The target was a pentapeptide repeat-containing protein from Eubacteriales.

Target sequence: MTYINEKHRARFTLAAKNVHRENYALLSALYLLTADQKLWSCCKHHIINGCVFFENIKLNNCTERAYTLYCAAKDLTLGTKHLTVSDLSDADLVPPMLFRTICNAMAIRRFGLTAIKENCHD

Starting nanobody, numbered sequentially along the chain: ELQLVESGGGLVQAGGSLTVSCAASGFTFSIYTLHWSRQAPGKERELVATISNKGSTYYADTVKGRFTISRDNAKNTLYLQMNSLKPEDTAMYYCARSFTRSSEADYWGQGTQVTVSG

This is the structural model for those sequences.
């Protein structure tokens, strides 16, 4: 599946509407940050002039899933080390849907949006 | 505001016991892995113990069997119970957090001094 659900697709589509297609870093971050409604509500006002101001984002009352998405976005954008390759193999921290979402974000970060094609099945 | 504040350090005789604490605020404590590290004068900082968000523990070989790490998620507090203390345990003890047990610490406390005479 390219998106977790239709709400993820809708949030990402709106957030990325005016983002240049070659801005792989921002597109990848937005794809992860829009994957959870509560996470996105914490983040959306901290994207200014094409930059995500991670230092200003407060994640109070967010789930472990939201923190994992946030940490993946921060790692891919800033080169921080909140998640390791072995962490991605931990099924308790990174269930199958979350794993696919992070993999898609890595593909976007490297190759852009053409790396994630929507399919009519699944 | 994100804070990690250590306390409970002091002077203790060799063979004695001491508990140090770390009070955390400004983040969801229960989700994070917590660590104790120490630095003796003229030496590099070394990991002492780790406790994951699920309660799994790890200890450096030099303290295994003598030290116990624990956490109280209701009080946002990390503990290190140190028994059978040796002069070699003299160091500044630091609390730190990381998102996972395998990732690097992203925030450190200011430390509490433990001095073992003997």
């Amino acid at each position: 599946m390219t998106y977790i659900n239709e709400k993820h697709r809708a949030r990402f589509t709106l957030a990325a509407k005016n983002v240049h297609r070659e801005n792989y870093a921002l597109l990848s971050a937005l794809y992860l940050l829009t994957a959870d409604q509560k996470l996105w509500s914490c983040c959306k006002h901290h994207i200014i002039n094409g930059c995500v101001f991670f230092e200003n984002i407060k994640l109070n009352n967010c789930t472990e899933r939201a923190y994992t998405l946030y940490c993946a976005a921060k790692d891919l954008t800033l080169g921080t080390k909140h998640l390791t390759v072995s962490d991605l193999s931990d099924a308790d921290l990174v269930p199958p849907m979350l794993f696919r979402t992070i993999c898609n974000a890595m593909a976007i970060r490297r190759f852009g949006l053409t790396a994630i094609k929507e399919n009519c099945h699944d | 505001e994100l804070q990690l504040v250590e306390s409970g350090g002091g002077l203790v005789q060799a063979g004695g016991s001491l508990t140090v604490s770390c009070a955390a605020s400004g983040f969801t404590f229960s989700i994070y892995t917590l660590h104790w590290s120490r630095q003796a004068p003229g030496k590099e900082r070394e990991l002492v113990a780790t406790i994951s968000n699920k309660g799994s523990t790890y200890y450096a070989d030099t303290v295994k069997g003598r030290f116990t790490i624990s956490r109280d998620n209701a009080k946002n507090t990390l503990y290190l119970q140190m028994n059978s203390l040796k002069p070699e345990d003299t160091a500044m003890y630091y609390c730190a957090r990381s998102f996972t047990r395998s990732s690097e610490a992203d925030y450190w406390g200011q430390g509490t001094q433990v001095t073992v005479s003997g």

All structures and effects on binding described here were computed, not measured.

## Design 1: F99R

The binder's F99, in CDR3, lay against the target's helical residues Y67, T68 and C71 and loop residues H82 and L83. Substituting arginine was predicted to be severely damaging, so the starting design remained the current lead. The variant could not be placed reliably on the target, probably because a partly nonpolar site that suited a phenyl ring could not accommodate a charge.

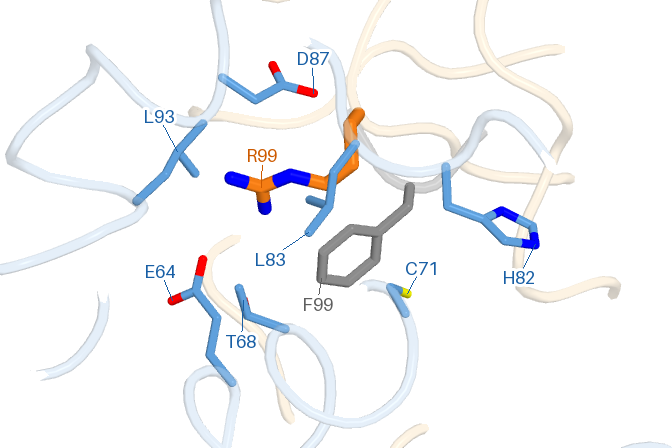
F99R near target residues T68, C71, H82 and L83, with the old side chain in gray, the new one in orange and the target's residues in blue. Here and below, any dashes link polar atoms that lie close in one sampled model; the description keeps to bonds found in a majority of the models.

## Design 2: T100Y

Next along CDR3, T100 touched the target's helical D87 and hydrogen-bonded to it. Tyrosine here was predicted to be highly damaging and was not kept. No dependable binding geometry emerged. Tyrosine also has a hydroxyl, but presumably held it too far out to replace threonine's.

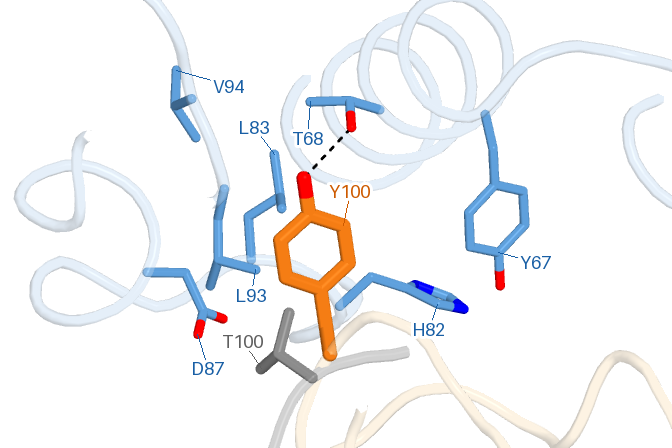
T100Y with target residues including H82, L83 and D87.

## Design 3: S102M

Methionine replaced CDR3's S102, which had hydrogen-bonded to the target's T84 and D87. The prediction was strongly damaging, and the lead stood. The modelled complex was uncertain, but a long nonpolar side chain seems a poor substitute for a hydroxyl serving two polar partners.

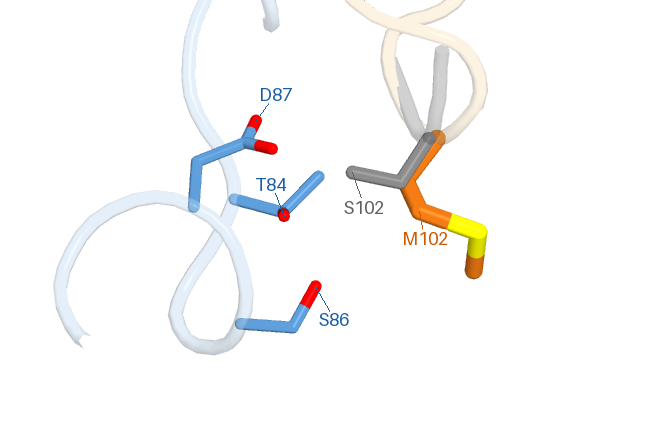
S102M laid onto the earlier design's pose, beside target residues T84, S86 and D87.

## Design 4: F99L

Leucine took the place of the binder's F99, whose ring sat between the target's Y67 helix and H82 loop. This was predicted to be damaging, though less so than arginine, and was dropped. Its contacts could not be assigned with confidence. Hydrophobicity alone apparently did not make up for the ring's size and flat face.

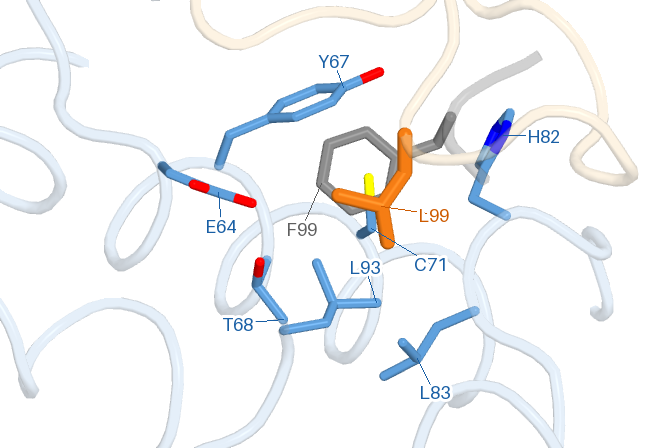
F99L among target residues Y67, T68, C71, H82 and L83.

## Design 5: D106T

Near the end of CDR3, D106 rested against the target's H82 and formed a hydrogen bond with it. A threonine substitution was predicted to be very damaging, leaving the lead unchanged. The nanobody's placement became unreliable, perhaps because a neutral, branched side chain could not engage the histidine as the carboxylate had.

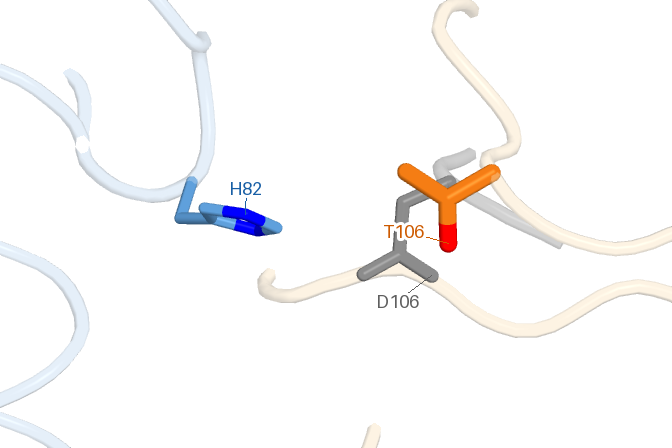
D106T laid onto the earlier design's pose, next to target residue H82.

## Design 6: S103G

S103 in CDR3 contacted the target's H82 and hydrogen-bonded to its backbone. Reducing it to glycine was predicted to be strongly advantageous, and this design became the current lead.

G103 only grazed the target, but its neighbours formed new hydrogen bonds: T100 with the backbone of the target's H82, and E104 with that of K81, including a backbone-to-backbone bond. The binder gave up E104's salt bridge to K81 and the hydrogen bonds from T28 to Y67 and from D106 to H82. Glycine's small size and conformational freedom probably let CDR3 settle more favorably along the target loop.

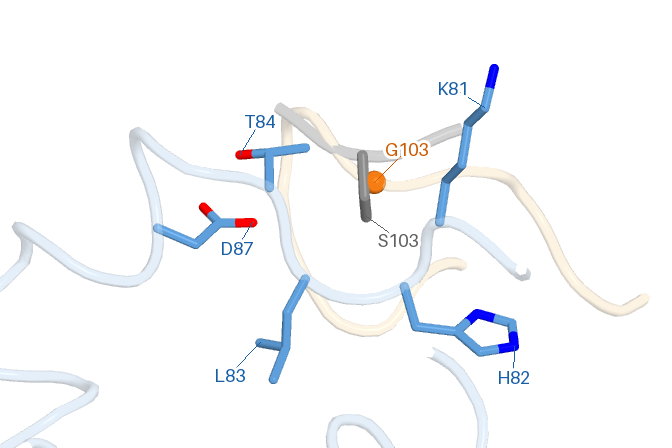
S103G with target residues K81, H82, T84 and D87.

## Design 7: T100K

In the new lead, the binder's T100 hydrogen-bonded to both D87 and the H82 backbone of the target. Lysine in its place was predicted to be severely damaging and was discarded. No trustworthy pose was obtained. Although lysine can pair with aspartate, this result and the tyrosine one suggested that the position needed a short side chain.

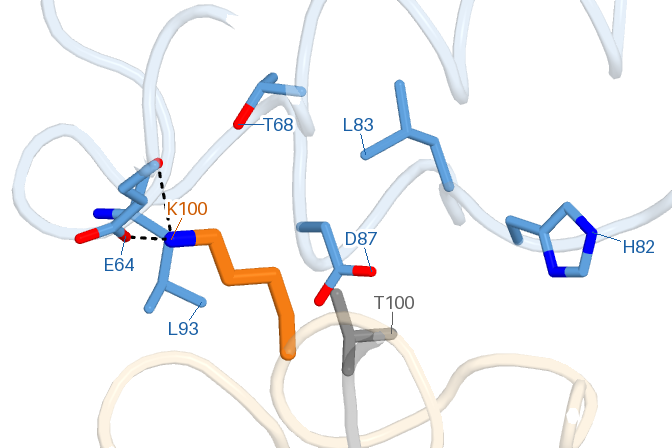
T100K near target residues E64, H82 and D87.

## Design 8: Y32F

In CDR1, Y32 leaned on the target's Y67. Removing its hydroxyl with a phenylalanine substitution was predicted to be advantageous, and Y32F joined S103G in the current lead.

The ring still met Y67, and the binder's T28 gained a hydrogen bond to the backbone of the target's C62. Meanwhile F99 lost contact with the target's L83, D106 with H82, and T100 lost its bond to the H82 backbone. These mixed changes did not clearly explain the gain, though a less polar ring may have been easier to bury.

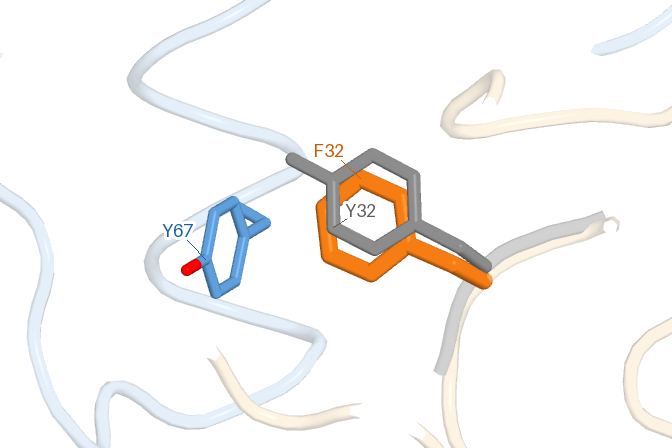
Y32F beside target residue Y67.

## Design 9: L34M

L34 in CDR1, which had no consistent contact with the target, was changed to methionine. The substitution was predicted to be tolerated, with essentially no effect, and was not adopted. M34 likewise made no lasting contact, although the binder's D106 touched the target's H82 again. One hydrophobic residue probably just stood in for another.

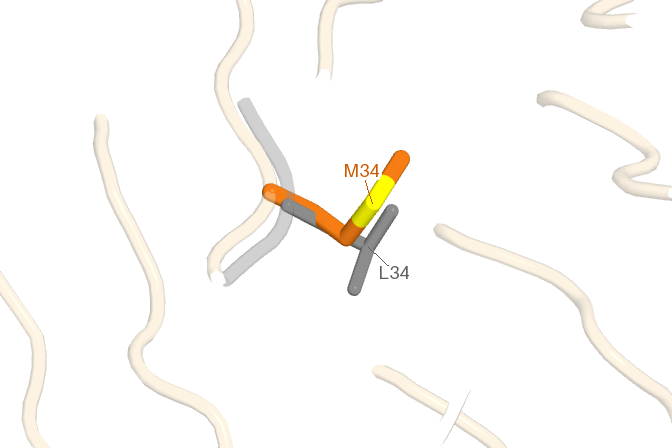
L34M, with no target residue close enough to be drawn.

## Design 10: G26Y

Tyrosine replaced G26, a CDR1 residue that only brushed the target's N60. It was tolerated in the prediction but neutral, so the lead kept glycine. Y26 made the same glancing contact, suggesting a peripheral position with room for a ring but little for it to grip.

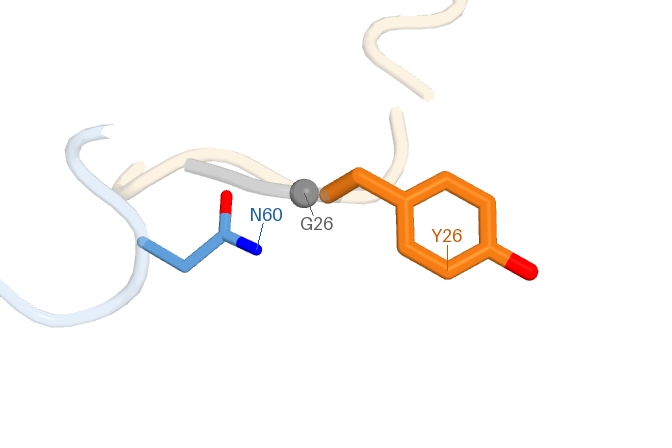
G26Y near target residue N60.

## Design 11: I31K

CDR1's I31 nestled against E64 and Y67 on the target helix. Exchanging it for lysine was predicted to be highly damaging, and isoleucine stayed. The complex was too uncertain to show new contacts. Despite the nearby glutamate, the position seemed to depend on a branched, nonpolar surface.

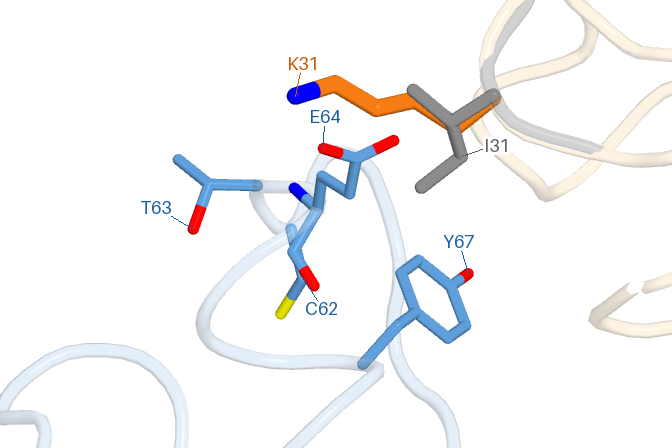
I31K laid onto the earlier design's pose, with target residues C62, T63, E64 and Y67.

## Design 12: T28S

T28 in CDR1 hydrogen-bonded to the backbone of the target's C62. Serine was predicted to be tolerated, making no appreciable difference, and was not carried forward. S28 lost that bond and merely skimmed the target's N61 and C62. The bond therefore probably contributed little, which also made it an unlikely explanation for the benefit of Y32F.

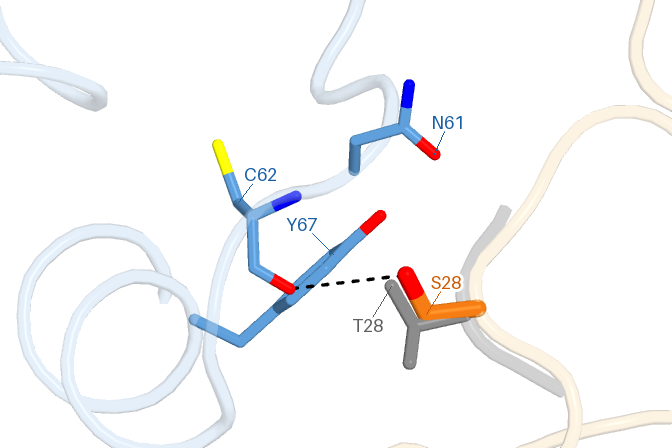
T28S with target residues N61, C62 and Y67.

## Design 13: A105I

A105 in CDR3 made only slight contact with the target's H82. The prediction for isoleucine was advantageous, and A105I entered the current lead alongside S103G and Y32F. I105 had no persistent target contact, so the interface did not explain the gain. The larger, branched side chain may have steadied the CDR3 conformation.

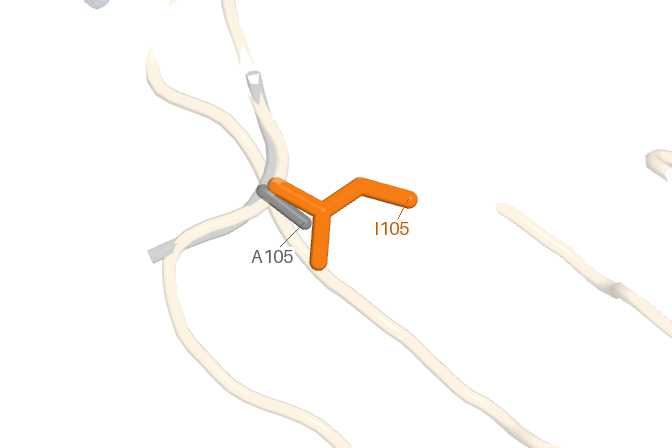
A105I, with no target residue near enough to be shown.

## Design 14: D106L

The binder's D106, which in this lead lay against the target's H82 without a hydrogen bond, became leucine. This was predicted to be severely damaging and was set aside. As with threonine, no reliable arrangement of the complex emerged. Both substitutions removed the carboxylate, which may have mattered for electrostatics or loop shape even without a direct bond.

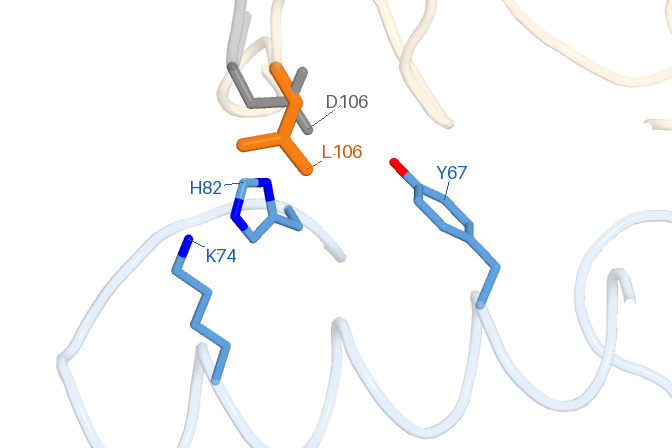
D106L near target residues Y67, K74 and H82.

## Design 15: S102T

Threonine replaced the binder's S102, still hydrogen-bonded to the target's T84 and D87. The substitution was predicted to be tolerated, on a par with the lead, which retained serine. T102 preserved both bonds and added one to the target's S86 without evident benefit. Set against methionine, this suggested that a small side chain with a hydroxyl was what counted.

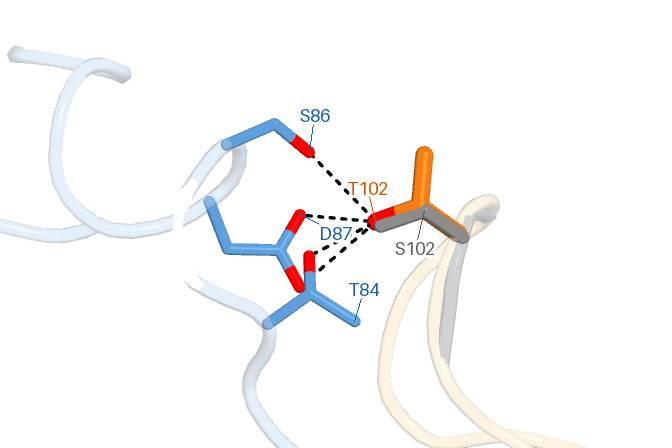
S102T beside target residues T84, S86 and D87.

## Design 16: E104P

CDR3's E104 ran alongside the target's K81 and H82, with hydrogen bonds to the K81 backbone that included one from its own backbone. Proline was predicted to be very damaging here and was not retained. P104 touched only H82, and the binder's S102 lost its bond to the target's T84, although F99 regained contact with L83. Proline lacks an amide hydrogen and restricts the main chain, either of which could have broken the pairing with K81.

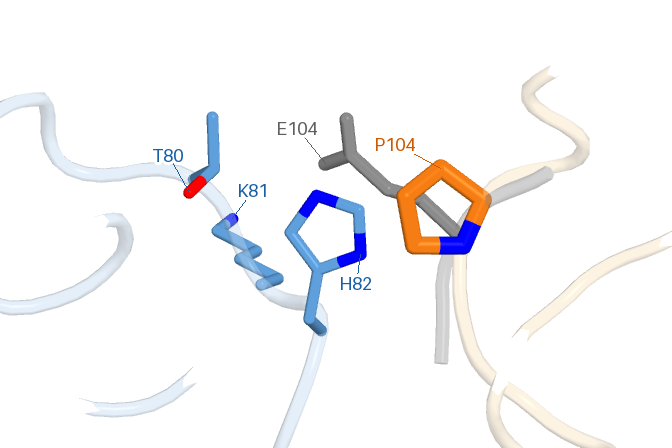
E104P with target residues T80, K81 and H82.

## Design 17: F99M

In the current lead, the binder's F99 contacted the target's E64, Y67, T68, C71 and L93. Methionine was predicted to be strongly damaging, and the lead held. M99 reached only Y67 and C71, and a restored hydrogen bond from T100 to the target's H82 backbone did not compensate. As with leucine and arginine, the likely problem was that the replacement could not fill the site as the ring did.

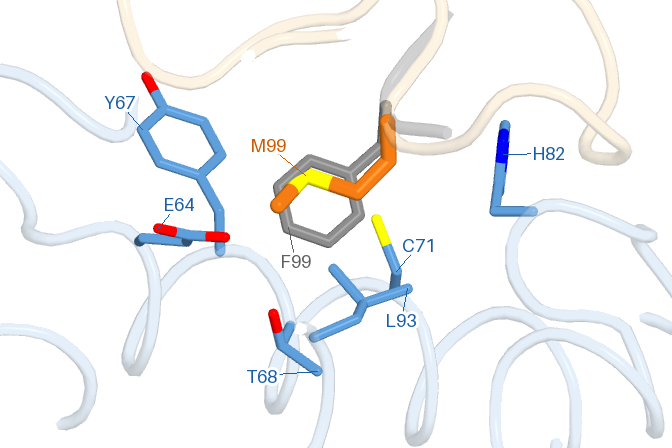
F99M among target residues E64, Y67, T68, C71 and L93.

## The best design and what the predictions favored

The top-ranked design carried Y32F, S103G and A105I. It was predicted to bind far better than the starting nanobody, with a confidently modelled interface.

Final sequence: ELQLVESGGGLVQAGGSLTVSCAASGFTFSIFTLHWSRQAPGKERELVATISNKGSTYYADTVKGRFTISRDNAKNTLYLQMNSLKPEDTAMYYCARSFTRSGEIDYWGQGTQVTVSG

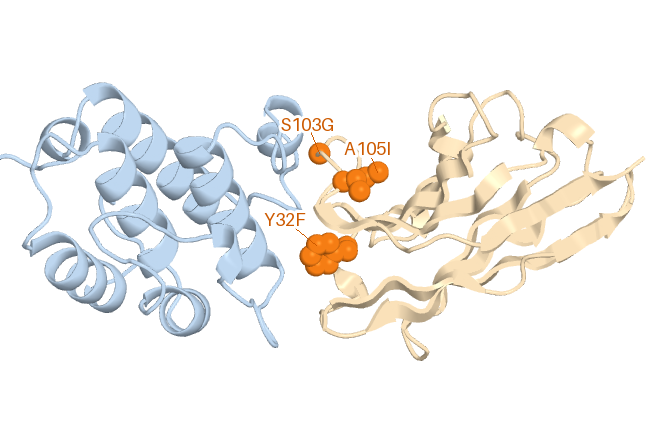
The whole final complex, with the target in pale blue, the binder in pale orange and the side chains that differ from the start as orange spheres.

Against the target's Y67 helix, the predictions favored a nonpolar binder surface: phenylalanine at 99, isoleucine at 31, and phenylalanine over tyrosine at 32. The binder's N53 also hydrogen-bonded to the target's E64, and K54 formed a salt bridge with D92, but neither was varied.

Along the target's K81 to D87 stretch, they favored a close polar fit from CDR3. That meant threonine at 100, serine or threonine at 102, glycine at 103, a backbone at 104 able to pair with K81, and aspartate at 106 beside H82. Isoleucine was preferred to alanine at 105, apparently indirectly, while the substitutions tried at 26, 28 and 34 mattered little.

The predictions argued against positive charge at 31, 99 or 100, long or bulky side chains at 100 or 102, proline at 104, and giving up either the ring at 99 or the carboxylate at 106.